Refining a nanobody against a PadR regulator

The target was a bacterial transcription regulator containing a PadR N-terminal domain, and the sequence used may represent just one domain of the protein.

Target sequence: MKEDPILTNLITELKRGTLTLCVLSQLTEPQYGYSLLQVLCDKQIAIEANTLYPLLRRLESQGLLQSSWDTSEARPRKFYALSDKGRSLLSDLAAAWREQTSQIATLLEEESHA

Starting nanobody (VHH, 122 residues): QVQLVESGGALVQPGGSLRLSCAASGFDFEGLEDRWYRQAPGKEREWVATIENGSSDAAYEDSVKGRFTISRDDARNTVYLQMNSLKPEDTAVYYCAKLLWDRRTPKPFESWGQGTQVTVSS

Predicted complex (target, then binder):
């Protein structure tokens, strides 16, 4: 993608909020923070740790995630999972996203035929 | 390169206290966690405490819980282990470690210090 600062800013605005949906969608089963970084990176969703971990803590403070330390192995790891509220909110957010995506796709088809 | 230097290890009597420090330098990577491990003679290295970067959320091995406190001074890039009510079984070389992440690699990695000796003996 070409490095036009206006385009870069508009793409950032377009992506705002989708990161939360991406993260929540990967926490229907418990995940370690490292595993989230790896899974999102493998799916071409670039995120820095300095962005992911504050987001996880904010989602936990909002009651959407639960976290716990797994000390069953020699190297403890903190894992995250959706709360019941988080599962319900993910479902609603995904539905809202699918509806919005469909509406936008309709508009873009109309533009290409205008 | 990240370099970690532990200090503060000493000989103390049972019931005494020590504060270990771990100074970090050479930051080319994002820090995820700071950790303390220890290794007694003839034993495997074992985990002692972990603190998540960007918060005060910490976890401790059961035998040190309530006696040891991990903390961080972000301005000095220094991690501490406050050790109270020391027992002979706490005698070990104590190592600090950082769990680090670099977008160029798909997995985080640990960087380790050289260790500092703590001896609890009358």
């Amino acid at each position: 993608m070409k490095e036009d600062p206006i385009l870069t800013n508009l793409i950032t605005e377009l992506k705002r909020g989708t990161l939360t949906l991406c993260v929540l969608s990967q926490l229907t089963e418990p995940q370690y923070g490292y595993s989230l970084l790896q899974v999102l990176c493998d799916k071409q969703i670039a995120i820095e740790a300095n962005t992911l971990y504050p987001l996880l803590r904010r989602l936990e403070s909002q009651g959407l995630l639960q976290s716990s330390w797994d000390t069953s192995e020699a190297r403890p790891r903190k894992f995250y999972a959706l709360s019941d509220k988080g599962r319900s909110l993910l479902s609603d957010l995904a539905a809202a996203w699918r509806e919005q995506t469909s509406q936008i796709a309709t508009l873009l088809e109309e533009e290409s035929h205008a | 390169q990240v370099q970690l230097v532990e200090s503060g290890g000493a000989l103390v009597q049972p019931g005494g206290s020590l504060r270990l420090s771990c100074a970090a330098s050479g930051f080319d990577f994002e820090g995820l966690e700071d950790r303390w491990y220890r290794q007694a003679p003839g034993k495997e290295r074992e985990w002692v405490a972990t603190i998540e970067n960007g918060s005060s959320d910490a976890a401790y091995e059961d035998s040190v819980k309530g006696r040891f406190t991990i903390s961080r001074d972000d301005a000095r890039n220094t991690v501490y282990l406050q050790m109270n009510s020391l027992k002979p079984e706490d005698t070990a070389v104590y190592y600090c470690a950082k769990l680090l992440w670099d977008r160029r690699t798909p997995k985080p990695f640990e960087s380790w210090g050289q260790g500092t000796q703590v001896t609890v003996s009358s």

The target site spanned helices bearing Tyr34, Gln38, Glu48, Tyr53 and Arg57 or flanking them, and a strand-and-loop region containing Trp69, Arg75, Arg77 and Lys78. Numbering is sequential along each chain and follows no antibody scheme. All structures and effects on binding were computed, so they are presumably reasonable guesses and not measurements.

Each candidate carried replacements in the nanobody and was compared with the baseline, the best design up to that point.

1. G54L replaced a CDR2 glycine whose backbone hydrogen-bonded to target Arg57. Predicted binding was weaker, and glycine stayed. No reliable binding arrangement emerged, so the cause was uncertain, but the loop may need glycine's small size or backbone freedom.

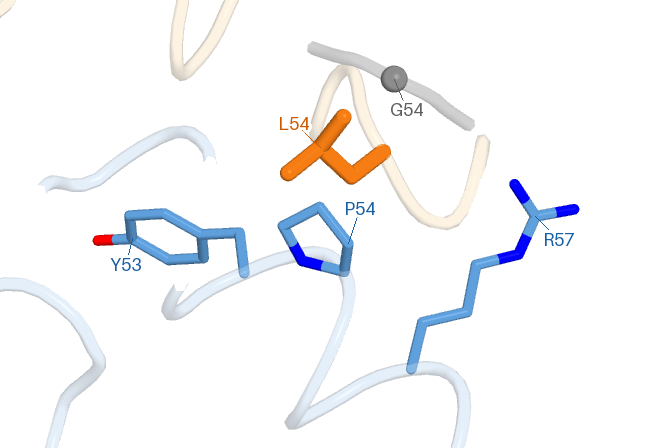
G54L is shown with target Tyr53, Pro54 and Arg57, with the old residue in gray, the new side chain in orange and target residues in blue. These views use one predicted model apiece and draw its polar contacts as dashes; a bond that most other predictions lack is treated as absent in the text.

2. P106S exchanged a CDR3 proline that only grazed target Gln38. The candidate scored above the baseline and took its place. The Ser106 backbone hydrogen-bonded to Gln38, and binder Trp101 now rested against the same residue. Removing the proline ring frees a backbone NH and loosens the chain, which may have let the loop settle against the helix.

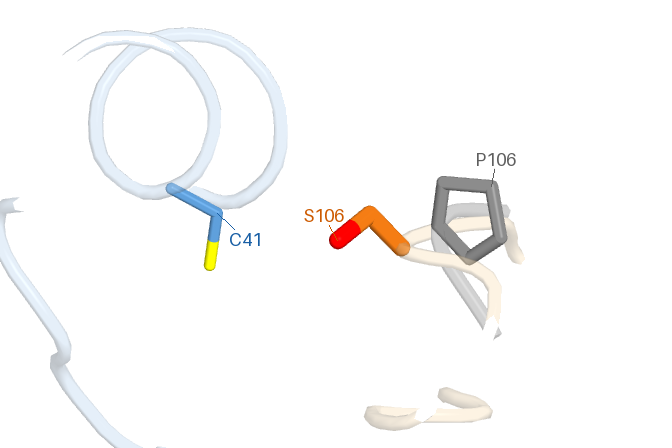
P106S is shown beside target Cys41.

3. K107Y put an aromatic ring in place of a CDR3 lysine that brushed target Gln38. Predicted binding was essentially unchanged, and lysine was retained. Tyrosine made equally little contact, suggesting a peripheral position.

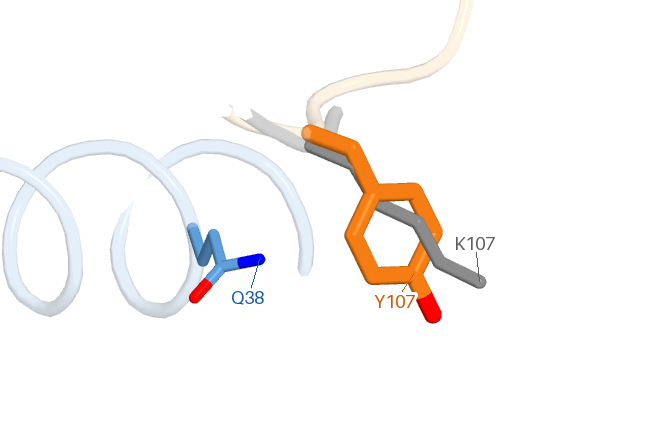
K107Y is shown near target Gln38.

4. T50N and A58L altered two CDR2 residues: Thr50 lay against target Trp69, which Ala58 scarcely reached. The pair made a poorer predicted binder and was dropped. The complex could not be modelled with confidence. Either a more polar group beside the tryptophan or added bulk at position 58 could have been responsible.

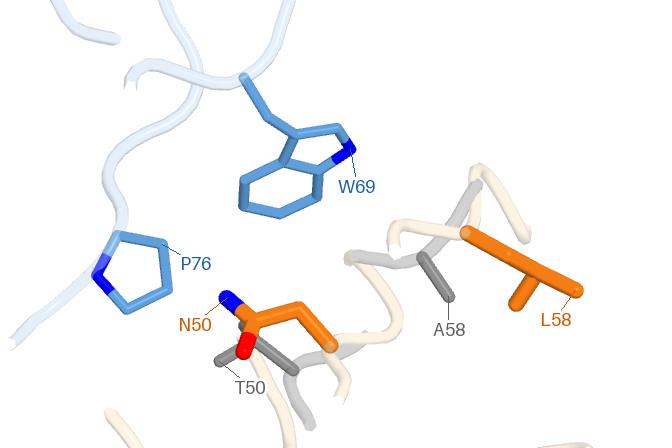
T50N and A58L are shown with target Trp69 and Pro76.

5. L32K introduced a charge in CDR1, where leucine sat against target Tyr53. This candidate scored far below the baseline and was discarded. It had no dependable placement on the target. Probably lysine gave up a nonpolar fit against the ring and put a charge where water could not easily stabilize it.

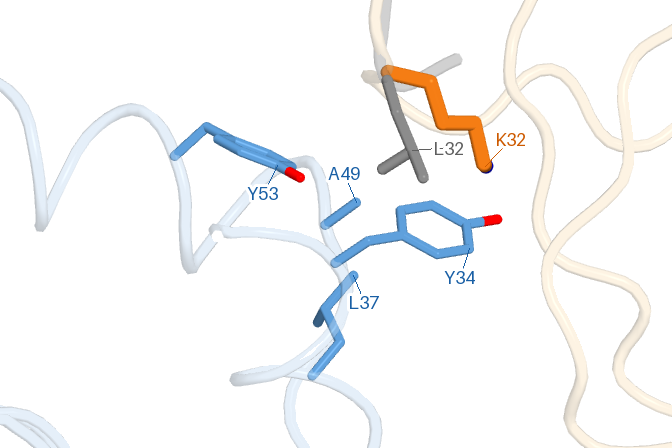
L32K is shown among target Tyr34, Leu37, Ala49 and Tyr53.

6. L99F and E110D changed CDR3, where Leu99 contacted target Tyr34 and Glu110, in this baseline, only skimmed target Arg75. Predicted binding was stronger, and both replacements were carried forward. Phe99 touched target Arg77 as well as Tyr34, while Asp110 formed a salt bridge with Arg75. An aromatic face suits arginine's flat, charged group, and the shorter acid may have been better placed, though neither contribution was isolated. The gain came despite binder Arg35 now lying near the similarly charged Arg77.

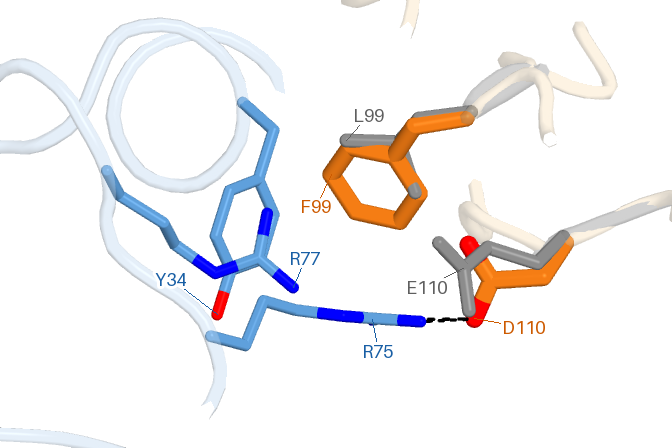
L99F and E110D are shown with target Tyr34, Arg75 and Arg77.

7. F99L and R103L removed the ring contacting target Tyr34 and Arg77, along with a CDR3 arginine that paired with target Glu48. The result scored below the baseline and was not kept. Leu99 touched Tyr34 and Arg75 but missed Arg77, and Leu103 hardly met Glu48. Losing the aromatic contact, the salt bridge or both probably explained the decline.

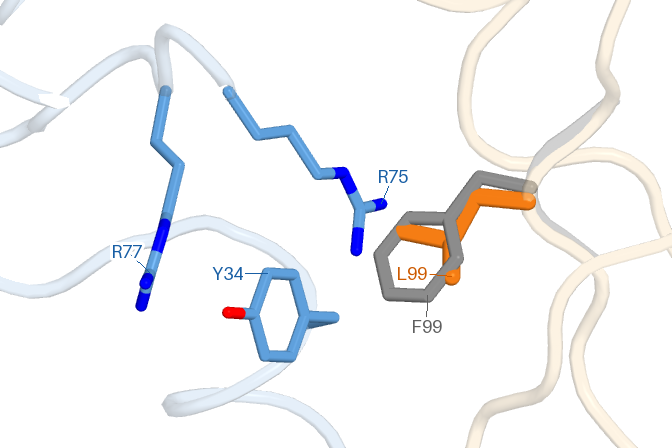
F99L is shown with target Tyr34, Arg75 and Arg77.

8. T50S and A58I shortened the threonine resting on target Trp69 and enlarged the alanine at its fringe. Predicted binding weakened, so the baseline stood. Ser50 lost Trp69 and only brushed target Pro76, while Ile58 added no substantial contact. Binder Asn53 and Gly54 also lost their backbone hydrogen bonds to target Arg57, suggesting that CDR2 had shifted.

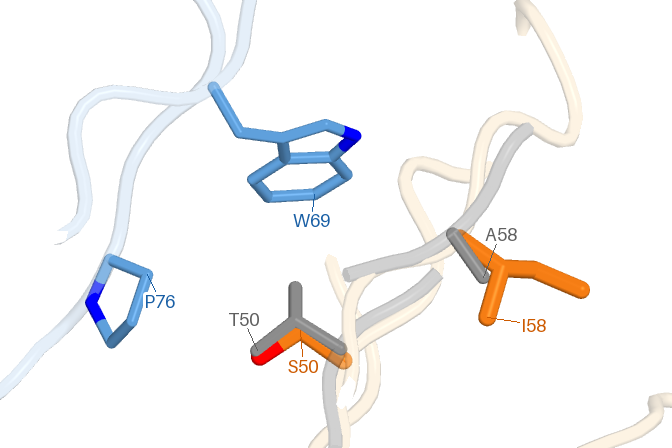
T50S and A58I are shown beside target Trp69 and Pro76.

9. T50D and D110E placed an acid where threonine met target Trp69 and lengthened the acid paired with target Arg75. This was a poorer predicted binder, and neither replacement was adopted. Both contacts survived, but binder Phe99 lost target Arg77, and binder Glu30 lost a hydrogen bond to target Asn50. Partly burying a charge against tryptophan may have been costly, or the longer acid may have disturbed its neighbours.

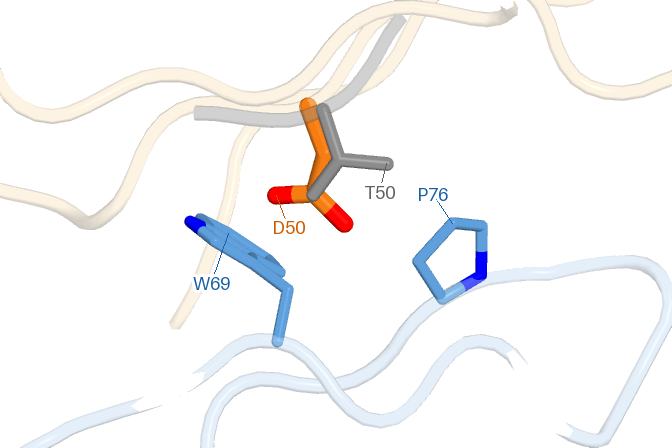
T50D is shown with target Trp69 and Pro76.

10. K107R kept the positive charge of the lysine that lightly touched target Gln38. It scored about level with the baseline, which remained in place. Arginine was as loosely engaged as lysine and tyrosine had been, again suggesting that this side chain mattered little.

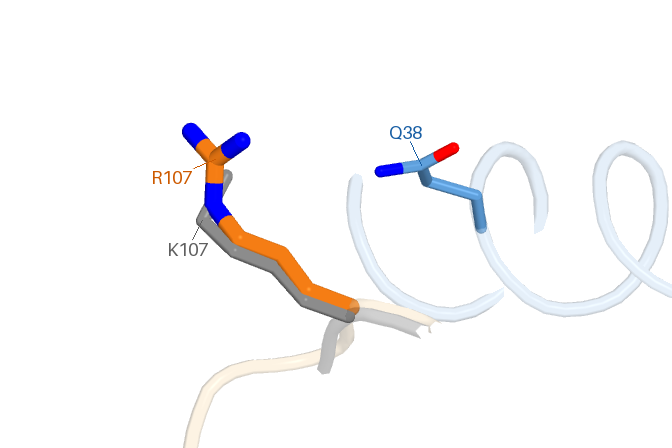
K107R is shown near target Gln38.

11. D102N neutralized a CDR3 aspartate with no consistent target contact. Predicted binding stayed about the same, and aspartate was kept. Asparagine found no partner either. The backbone hydrogen bond from binder Gly54 to target Arg57 disappeared without evident cost, hinting that G54L had disrupted something beyond that bond.

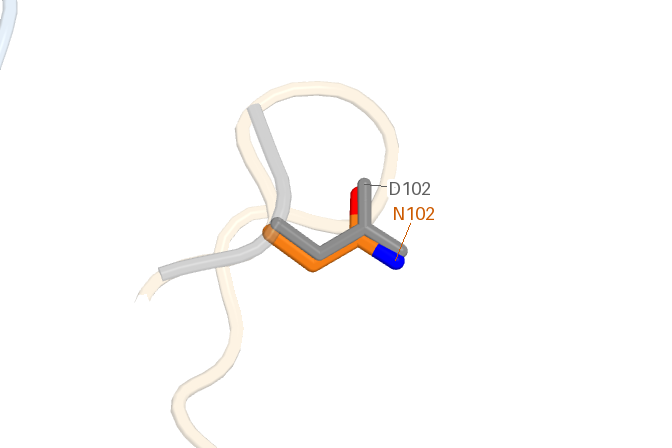
D102N is shown with no target residue close enough to draw.

12. E52V replaced a CDR2 glutamate that leaned on target Tyr53, formed a salt bridge with Lys78 and hydrogen-bonded to Tyr80. The candidate was a comparable predicted binder, leaving the baseline unchanged. Val52 nestled against target Tyr53, Trp69 and Lys78, while binder Asn53 lost its backbone bond to target Arg57. Nonpolar contact apparently compensated for the missing polar interactions.

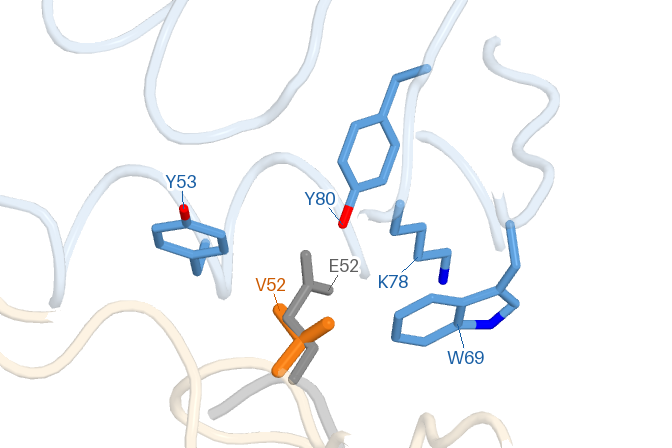
E52V is shown among target Tyr53, Trp69, Lys78 and Tyr80.

13. D28G and S106K changed a CDR1 aspartate with no lasting target contact and the CDR3 serine, which by then lay against target Cys41. Together they strengthened predicted binding and became the new baseline. Gly28 remained unengaged, and the Lys106 backbone hydrogen-bonded to target Gln38. Binder Glu33, Glu52 and Trp101 gained close contact with target Arg77, Lys78 and Cys41, respectively. The loops may have seated more snugly, but neither replacement could be credited alone.

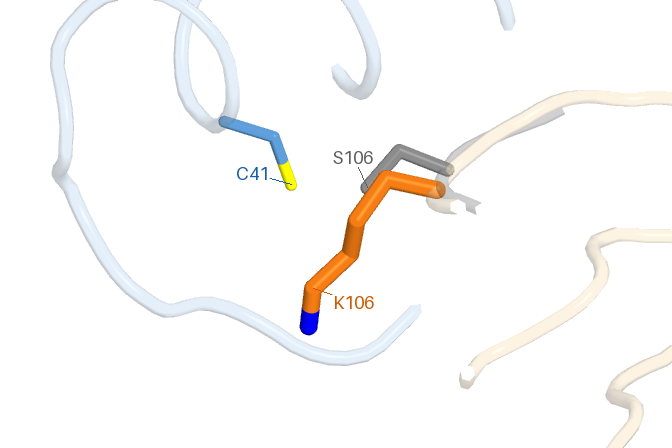
S106K is shown beside target Cys41.

14. A58W greatly enlarged the alanine at the edge of target Trp69. It scored below the baseline, and alanine stayed. Trp58 made a backbone hydrogen bond to Trp69, and binder Asp57 drew against target Lys78, but binder Trp101 lost target Cys41. These mixed changes did not clearly explain the result, although the earlier pairs with a larger residue at 58 had also fared worse.

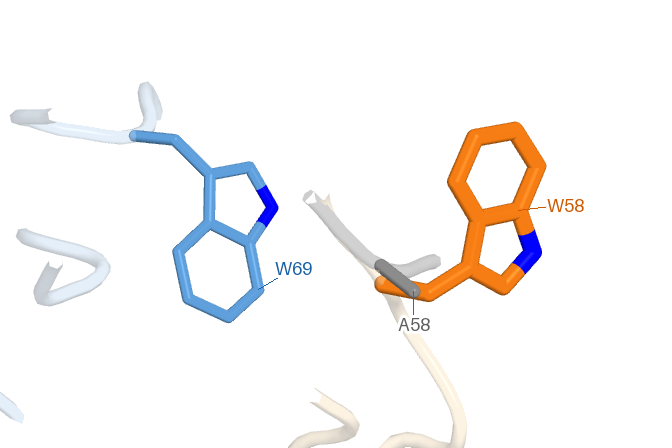
A58W is shown next to target Trp69.

15. E33S removed a CDR1 glutamate that lay along target Arg77 and formed a salt bridge with it. Predicted binding was much weaker, so glutamate was retained. Ser33 had no stable partner, binder Phe99 lost Arg77, and binder Arg35 lost its hydrogen bond to the backbone of target Pro76. New contacts from binder Tyr37, Trp47 and Phe99 to target Ala74, Thr71 and Arg75, respectively, did not compensate. Glu33 probably both balanced the charge of Arg77 and held it against the phenylalanine.

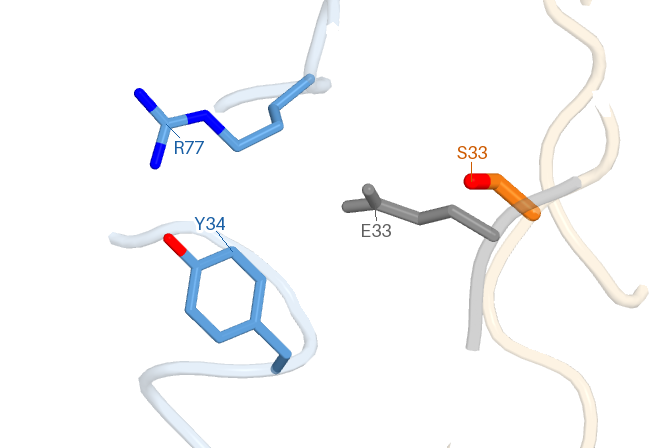
E33S is shown with target Tyr34 and Arg77.

16. S55T and F99P replaced a CDR2 serine that grazed target Arg57 and Lys78, and the phenylalanine contacting target Tyr34 and Arg77. This far poorer predicted binder was set aside. No trustworthy arrangement was available to inspect. Proline was the likelier cause, since it removes the aromatic ring and constrains the backbone, but S55T was never tested alone.

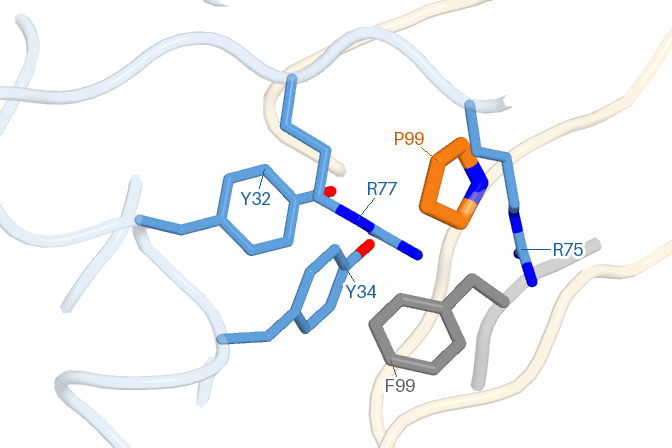
F99P is shown among target Tyr32, Tyr34, Arg75 and Arg77.

The best design overall was candidate 13, which differed from the start by D28G, L99F, P106K and E110D. It scored far above the starting nanobody, and its interface was predicted with confidence.

Final sequence: QVQLVESGGALVQPGGSLRLSCAASGFGFEGLEDRWYRQAPGKEREWVATIENGSSDAAYEDSVKGRFTISRDDARNTVYLQMNSLKPEDTAVYYCAKFLWDRRTKKPFDSWGQGTQVTVSS

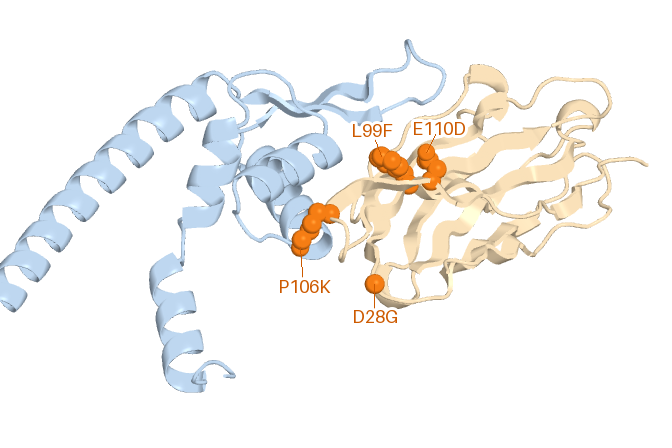
The final complex is shown with the target in pale blue, the binder in pale orange and side chains that differ from the start as orange spheres.

The predictions favored a binder that met the target's arginines with acids and an aromatic ring: Glu33 and Phe99 at target Arg77, and Asp110 at target Arg75. Of these, only Glu33 was tested alone. They also favored nonpolar Leu32 against target Tyr53 and, on evidence from paired replacements, Thr50 against target Trp69. Binder Trp101 covered target Leu37, Gln38 and Cys41, while serine or lysine at 106 allowed a backbone hydrogen bond to Gln38. Binder position 52 accepted glutamate or valine, and positions 102 and 107 tolerated the replacements tried. The predictions argued against a positive charge at 32, loss of the acid at 33, bulk at 54 or 58 and, less certainly, proline at 99.